The starting design was a nanobody (VHH) directed at a DUF7716 domain-containing protein. It sat against a largely acidic helical stretch of the target, using all three complementarity-determining regions (CDRs) and part of its framework.

Target sequence: MKTIKGFDGLLVIYKELEDAMGFFVDPDFKNEINCINDATYYLSETRDEDFDMEEMEDEYKTWLDYQTFRAIIDNKLEHHPNATRDELLEAVVYYLEEDDFLD

Starting nanobody: EVQLVESGGGLVQPGGSLTLSCAASGSTSRIHDMAWYRQAPGKKRELVAGIGIGGDTDYMDSVKGRFTISRDNAKNSVYLQMNSLRAEDTAVYYCAAKQYLRYDKSKVYWGQGTLVTVSS

Computed backbone of the complex, before any changes:
Amino acid sequence: MKTIKGFDGLLVIYKELEDAMGFFVDPDFKNEINCINDATYYLSETRDEDFDMEEMEDEYKTWLDYQTFRAIIDNKLEHHPNATRDELLEAVVYYLEEDDFLD
Amino acid sequence: EVQLVESGGGLVQPGGSLTLSCAASGSTSRIHDMAWYRQAPGKKRELVAGIGIGGDTDYMDSVKGRFTISRDNAKNSVYLQMNSLRAEDTAVYYCAAKQYLRYDKSKVYWGQGTLVTVSS
């Protein structure tokens, strides 16, 4: 398990890990831009760890899986190679609201 | 709700083979990860093998090269081919599946288990 601080932390690692499974957040987390920006993220690094964290509902709330987060960022950068940090955050917020990519 | 039903367990001699099957039924959309766990009497339940929706697999060390996990996404089914079985593989085998209801709502479901006995 890795602990990651804030959206800037997510952007550091979003394509660096081969075996990462999924992101979790604190149970009181809300999918709002300020929360996403500032949250603590917990990353499962094995399938067993991921399944255990899913069952620990009092400790961990499911967020995006690693591959989905990477895909959101990769899609935005593919369409806009110079996208700013705030534009990447917008793409994530859009996905969480619309269940679709923002190009 | 998702229901998981295992089949294919039984009595087999050491060195033998079995194929376990697990079928998901009910509200089966967005079943992402599937896995096989096992539990021998008096022991903790342990992950044997897992498979993601994209086909990525992982295995516990003691079964690598002997067991193969696979899935059929159209049937929402996962399989475990078990070859070169040993006495220490004797356990109840459980199917597990992780479903996303939404990006922020997921749940792990468990089957009732199927007994595998490896004995002379």
């Amino acid at each position: 398990m890795k602990t990651i601080k804030g959206f800037d932390g997510l952007l550091v690692i979003y394509k660096e890990l081969e075996d990462a499974m999924g992101f979790f957040v604190d149970p009181d987390f809300k999918n709002e831009i300020n929360c996403i920006n500032d949250a603590t993220y917990y990353l499962s690094e094995t399938r067993d760890e991921d399944f255990d964290m899913e069952e620990m509902e009092d400790e961990y709330k499911t967020w995006l899986d690693y591959q989905t987060f990477r895909a959101i960022i990769d899609n935005k950068l593919e369409h806009h190679p110079n996208a700013t940090r705030d534009e990447l955050l917008e793409a994530v917020v859009y996905y969480l609201e619309e269940d679709d990519f923002l190009d | 709700e998702v229901q998981l039903v295992e089949s294919g367990g039984g009595l087999v001699q050491p060195g033998g083979s079995l194929t376990l099957s697990c079928a998901a039924s009910g509200s089966t959309s967005r079943i992402h990860d599937m896995a096989w766990y096992r539990q021998a009497p008096g022991k903790k339940r342990e992950l044997v093998a897992g498979i993601g929706i994209g086909g990525d697999t992982d295995y516990m060390d003691s079964v690598k090269g002997r067991f193969t996990i696979s899935r059929d996404n159209a049937k929402n089914s996962v399989y475990l081919q078990m070859n070169s079985l040993r006495a220490e593989d004797t356990a109840v085998y459980y199917c597990a599946a992780k479903q996303y209801l939404r990006y922020d709502k997921s749940k792990v479901y468990w089957g009732q288990g199927t007994l595998v006995t490896v004995s002379s």

Residues are numbered sequentially along each chain, not by an antibody convention. All structures and effects described here are computational predictions, and none was checked by experiment.

At the centre of the site, the target's Phe51 was surrounded by binder residues Asp33, Ala35, Tyr37, Ala96, Lys98 and Val108. Charge pairs flanked this core: the target's Arg47 met the binder's Asp33, Asp56 and Asp58, while the target's Asp50 and Glu54 met the binder's Lys98. Further out, CDR3 reached the target's Thr62 and Leu96. Each variant was made from, and compared with, the best design so far, termed the template.

The first variant carried Lys98→Arg in CDR3, where the lysine formed salt bridges with the target's Asp50 and Glu54 and lay against Phe51 and Glu54. Predicted binding was essentially unchanged, and the template was kept. Arginine preserved these contacts and added a hydrogen bond to the target's Thr62, suggesting that either long, positive side chain could serve this acidic patch.

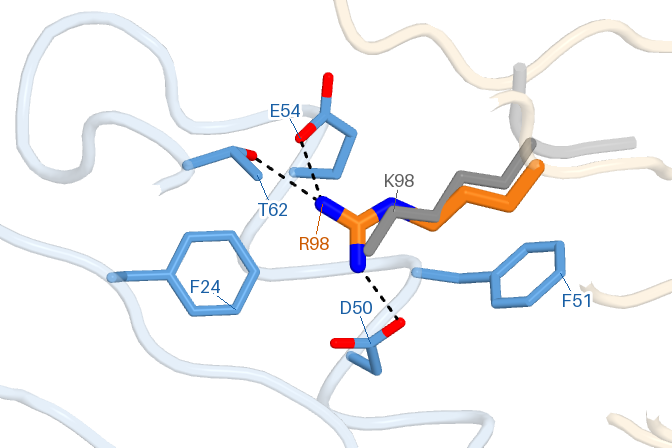
Lys98→Arg, with the old side chain in gray, the new one in orange and target residues, including Asp50, Phe51, Glu54 and Thr62, in blue. The close-ups each come from a single predicted structure, whose polar contacts are dashed; a bond that most other predictions lack is treated as absent in the text.

In CDR1, Asp33→Glu lengthened a side chain that paired with the target's Arg47, touched Phe51 and lay near the like charge of Asp50. The variant came out about level in the prediction and was not carried forward. Glutamate kept the salt bridge and the Phe51 contact, reached the target's Met21 and no longer crowded Asp50. The retained charge probably mattered more than these adjustments.

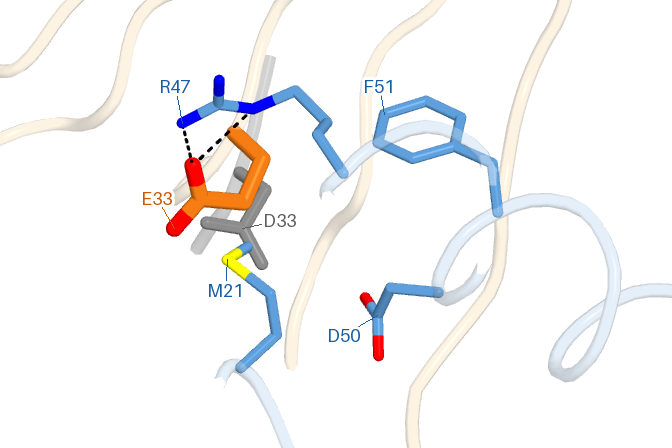
Asp33→Glu beside target residues Met21, Arg47, Asp50 and Phe51.

Val108→Lys replaced a CDR3 residue that rested on the target's Phe51 and Glu54. Predicted affinity was far lower, so valine stayed. No reliable pose emerged from which to read new contacts. A long, charged side chain plausibly fitted poorly at the edge of the nonpolar core, despite the acidic residues nearby.

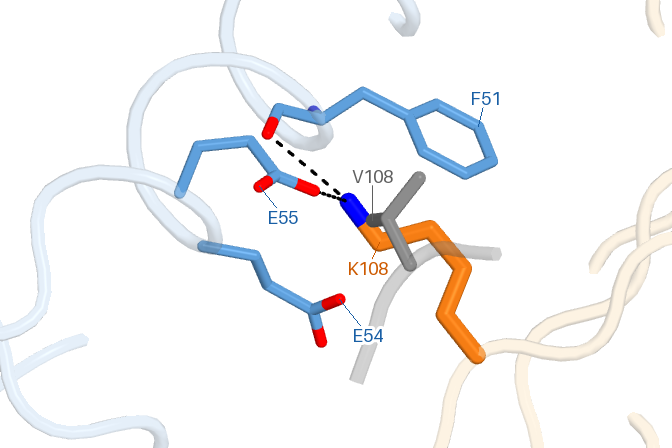
Val108→Lys with the target's Phe51, Glu54 and Glu55.

Asp33→Arg reversed the charge of the CDR1 aspartate that bridged to the target's Arg47 and touched Phe51. This variant was expected to be a much weaker binder and was set aside. Its placement on the target was uncertain, but the edit presumably traded attraction to Arg47 for repulsion while adding bulk.

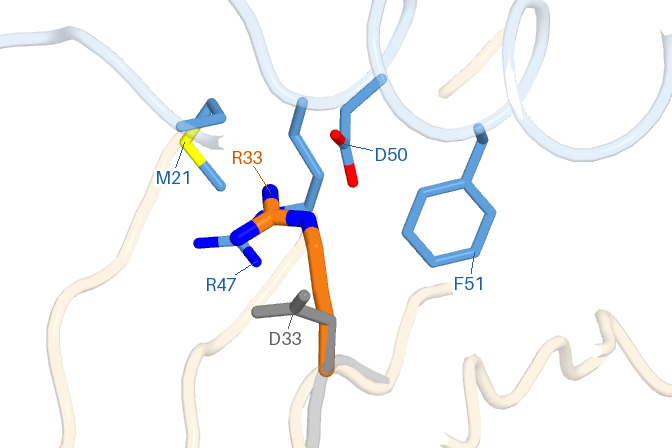
Asp33→Arg laid onto the template's pose, with target residues Met21, Arg47, Asp50 and Phe51.

Ser106 in CDR3 made hydrogen bonds to the target's Glu54 and Thr62, and Ser106→Phe put an aromatic ring in its place. The variant fell far behind in the prediction and was dropped. The complex could not be modelled with confidence; one likely explanation is that the ring was too large for the space the serine had occupied.

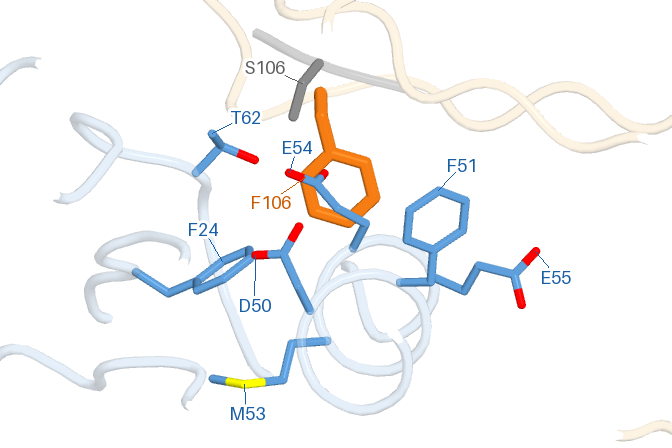
Ser106→Phe laid onto the template's pose, among target residues including Phe24, Glu54 and Thr62.

At the same position, Ser106→Ala removed only the hydroxyl that bonded to the target's Glu54 and Thr62. Predicted binding was greatly improved, and this variant became the template. Alanine packed against Glu54, while the binder's Tyr103 gained a hydrogen bond to the backbone of the target's Leu96, and its Val108 reached the target's Glu55. A hydroxyl must shed water to enter an interface, and the serine's bonds may not have repaid that cost. A small methyl group may also have let the loop settle more favorably.

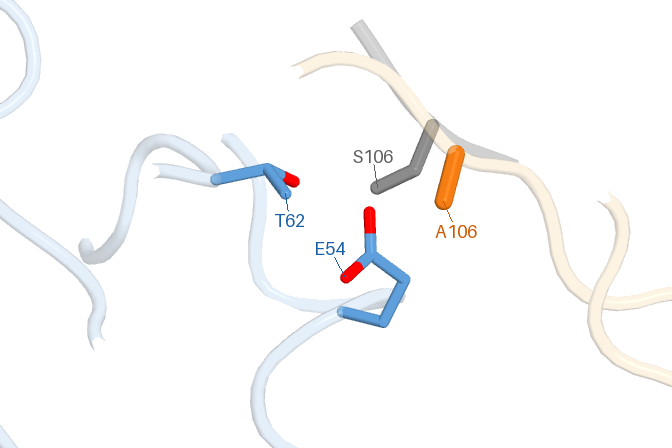
Ser106→Ala next to the target's Glu54 and Thr62.

On this template, Asp33→Phe exchanged the CDR1 carboxylate beside the target's Arg47 and Phe51 for an uncharged ring. It underperformed severely in silico and was not retained. With no dependable pose, there was no evidence of stacking on Phe51, and either the missing salt bridge or the added volume could have been responsible.

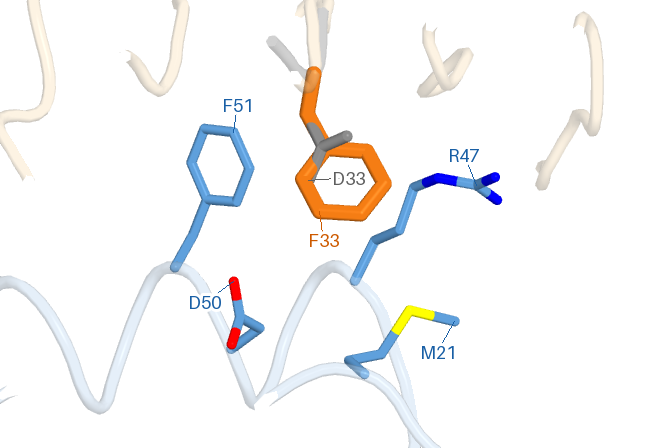
Asp33→Phe with target residues Met21, Arg47, Asp50 and Phe51.

Lys105→Leu altered a CDR3 residue that only grazed the target's Thr62. Predicted affinity stayed about the same, and lysine remained. Leucine made equally little contact, so this side chain probably contributed little to the interface.

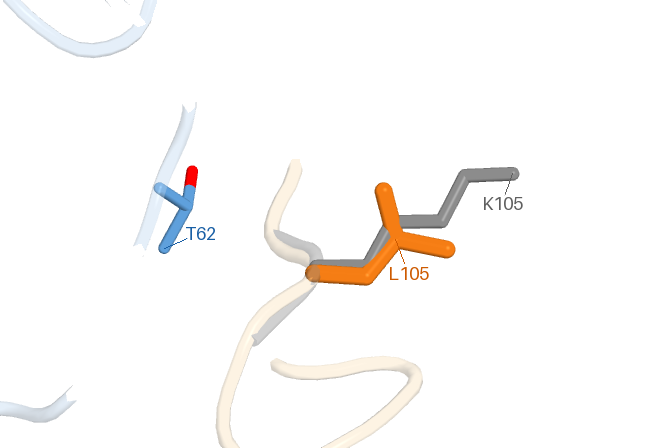
Lys105→Leu near the target's Thr62.

In CDR2, Gly50→Lys added a long side chain where the binder had only marginal contact with the target's Arg47. Predicted binding was sharply reduced, and glycine was kept. The variant could not be placed reliably. Lysine may have crowded the space around Arg47 and brought a second positive charge close to it.

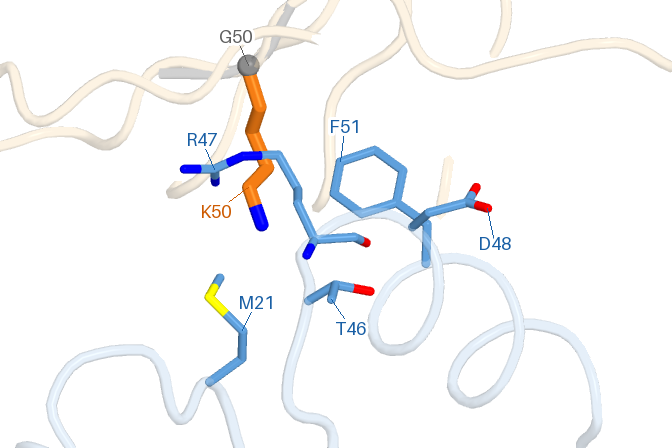
Gly50→Lys laid onto the template's pose, with target residues including Arg47, Asp48 and Phe51.

Asp104→Phe changed a CDR3 residue that, in the template, formed a hydrogen bond with the target's Asn31 and leaned on Trp63. The variant came out behind in the prediction and was discarded. The ring lay against the target's Leu64 and Leu96 instead, while the binder's neighboring Tyr103 lost both its packing and its hydrogen bond to Leu96. The new nonpolar contacts apparently did not make up for those displaced.

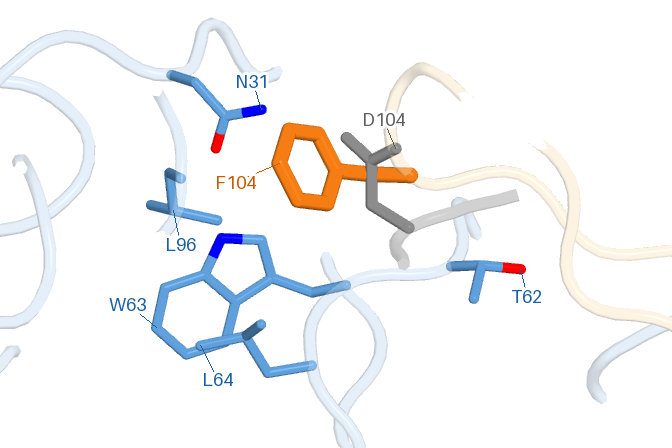
Asp104→Phe among target residues including Asn31, Trp63, Leu64 and Leu96.

Asp33→Leu substituted a nonpolar side chain of similar shape for the CDR1 aspartate that contacted the target's Arg47 and Phe51. A far weaker binder was predicted, and the template stood. No trustworthy pose was obtained. Since leucine is much closer to aspartate in size than arginine or phenylalanine, and only glutamate had been tolerated, loss of the negative charge was the likeliest common cause.

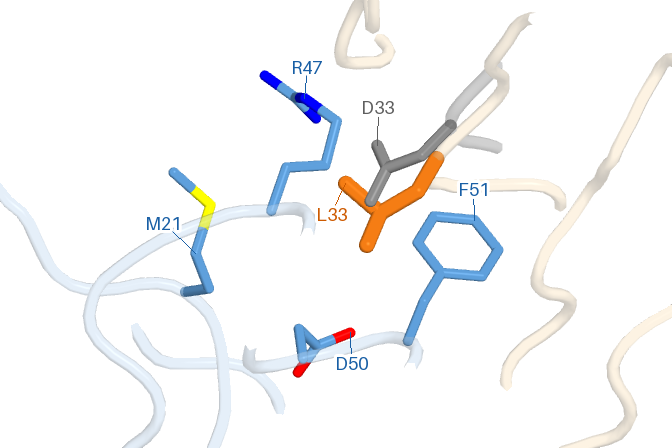
Asp33→Leu beside the target's Met21, Arg47, Asp50 and Phe51.

Asp104→Gly removed the CDR3 side chain that engaged the target's Asn31 and Trp63. Predicted affinity was lower, so aspartate was retained. Glycine merely brushed the target's Thr62, Trp63 and Leu64. The binder's Tyr100 gained contact with the target's Asp65, but its Ala35 and Ala106 lost their packing and its Tyr103 lost the hydrogen bond to the target's Leu96. A more flexible loop, no longer tethered to Asn31, could account for these shifts.

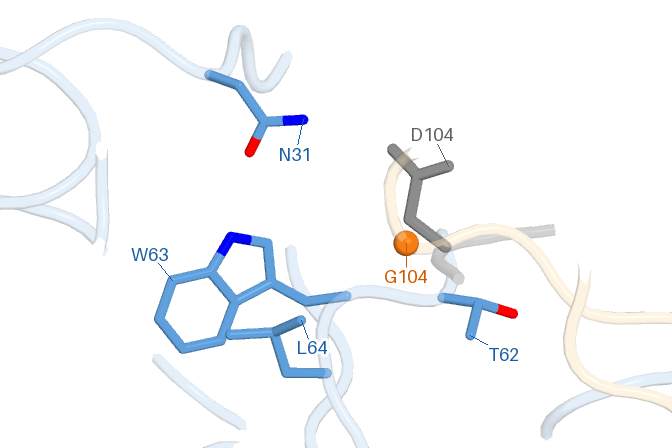
Asp104→Gly with target residues Asn31, Thr62, Trp63 and Leu64.

Ala35→Ser added a hydroxyl to a CDR1 residue that sat against the target's Phe51. This variant underperformed in silico and was not adopted. Serine touched the target's Arg47 rather than Phe51, and several contacts shifted elsewhere, including a new salt bridge from the binder's Arg30 to the target's Asp99. The aromatic ring was probably better matched by a methyl group than by a polar one.

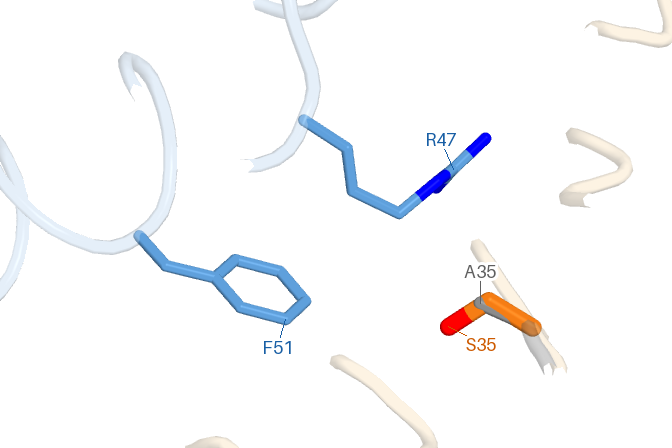
Ala35→Ser, with the template laid onto the variant's pose, beside the target's Arg47 and Phe51.

The adjacent edit, Met34→Gln, concerned a CDR1 residue that scarcely reached the target's Arg47. There was no appreciable change in predicted binding, and methionine stayed. Glutamine was just as peripheral, which likely explains the result, although the binder's Asp58 lost its packing against Arg47.

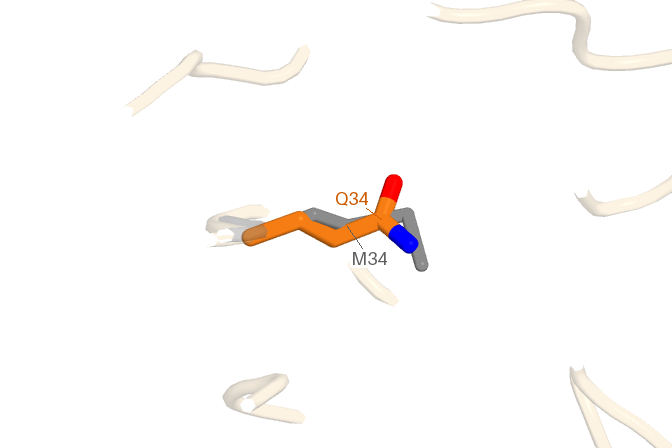
Met34→Gln, with no target residue close enough to be drawn.

Asp56→Gln neutralized a CDR2 residue that formed a salt bridge with the target's Arg47. The prediction put it roughly level with the template, which was kept. Glutamine hardly touched Arg47, but the binder's Leu47 now packed against that arginine and its Tyr37 against the target's Phe51. The bridge seemed dispensable, perhaps because the binder's Asp33 and Asp58 still supplied negative charge.

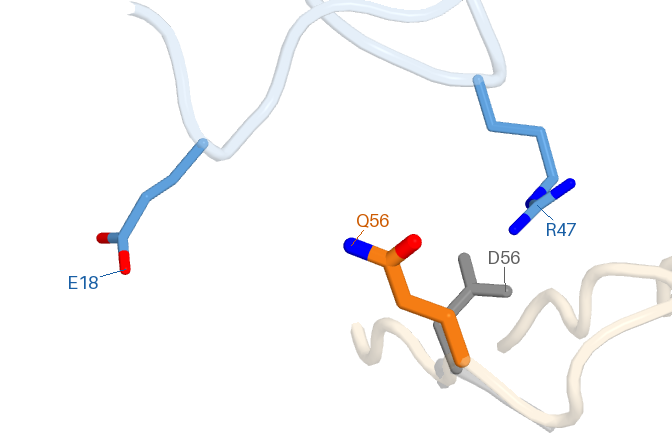
Asp56→Gln with the target's Glu18 and Arg47.

Asp104→Leu placed a branched nonpolar residue at the CDR3 position that bonded to the target's Asn31 and touched Trp63. Predicted binding was reduced, and the edit was left out. Leucine kept the Trp63 contact and reached the target's Leu96, but the binder's Tyr103 lost its hold on Leu96. All three replacements of Asp104 had given up the Asn31 hydrogen bond, pointing to a polar anchor that packing could not replace.

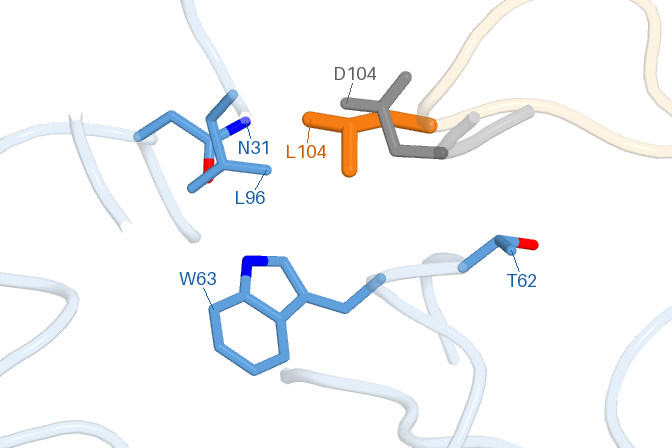
Asp104→Leu among target residues Asn31, Thr62, Trp63 and Leu96.

Tyr103→Pro replaced a CDR3 residue that, in the template, lay across the target's Leu64, Tyr95, Leu96 and Asp99 and formed a hydrogen bond with the Leu96 backbone. The variant came out far ahead in the prediction and became the template. Proline touched only Tyr95 and Asp99. Meanwhile the binder's Asp104 gained packing against the target's Leu96 and its Arg30 formed a salt bridge with the target's Asp99, although its Ala106 lost contact with the target's Glu54. The contacts alone do not explain so large a gain; proline restricts the backbone and may have held CDR3 in a favorable shape.

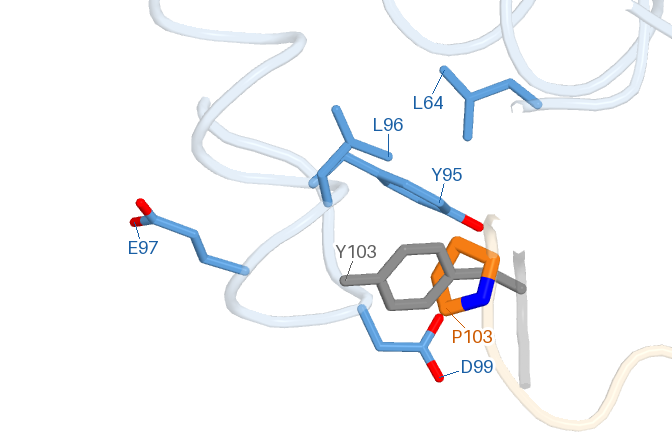
Tyr103→Pro with target residues including Leu64, Tyr95, Leu96 and Asp99.

Asp58→Thr removed the charge from a CDR2 residue that both packed against and formed a salt bridge with the target's Arg47. Predicted affinity was little changed, and the template was retained. Threonine made a hydrogen bond to Arg47, and the binder's Tyr37 gained contact with the target's Phe51. A neutral polar partner apparently sufficed while the other aspartates remained.

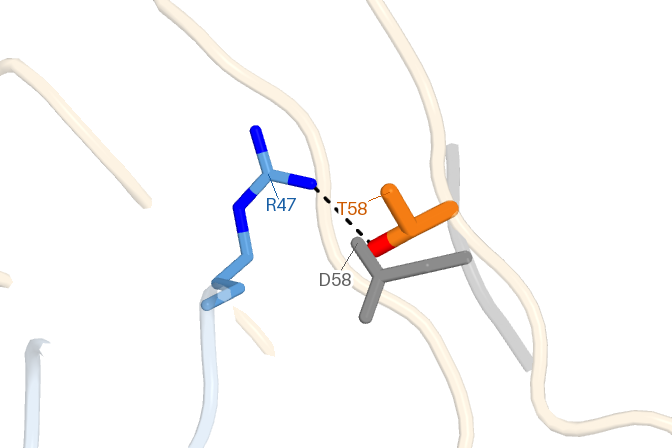
Asp58→Thr beside the target's Arg47.

The best design overall carried Ser106→Ala and Tyr103→Pro. Its interface was modelled with confidence, and it was expected to be a much stronger binder than the starting design.

Final nanobody: EVQLVESGGGLVQPGGSLTLSCAASGSTSRIHDMAWYRQAPGKKRELVAGIGIGGDTDYMDSVKGRFTISRDNAKNSVYLQMNSLRAEDTAVYYCAAKQYLRPDKAKVYWGQGTLVTVSS

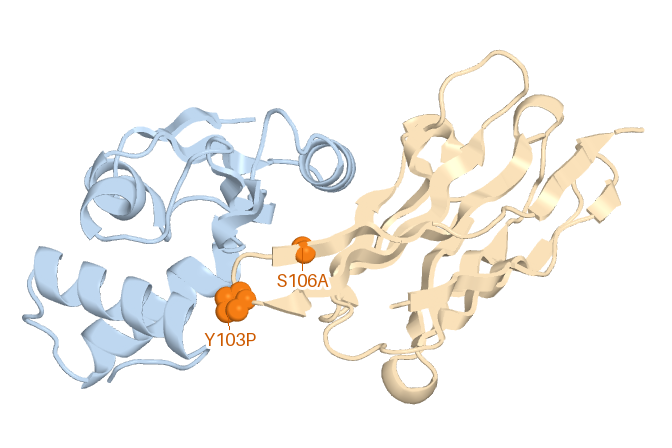
The whole final complex, with the target in pale blue, the binder in pale orange and the side chains that differ from the start as orange spheres.

Taken together, the predictions favored a binder that enclosed the target's Phe51 with compact nonpolar residues, notably Ala35 and Val108, and matched the charges around it. The target's Arg47 called for an acidic residue at binder position 33, whereas the charge at either 56 or 58 could be given up singly. The target's Asp50 and Glu54 were served about equally by lysine or arginine at binder position 98. In the rest of CDR3, the preferred residues were a rigid proline at 103, an aspartate at 104 to bond with the target's Asn31, and a small alanine at 106, while the edit at 105, like that at 34 in CDR1, made little difference. The predictions disfavored nonpolar or positive residues at binder position 33, a hydroxyl at 35, lysine at 50 or 108, glycine or hydrophobic residues at 104, and a bulky ring at 106.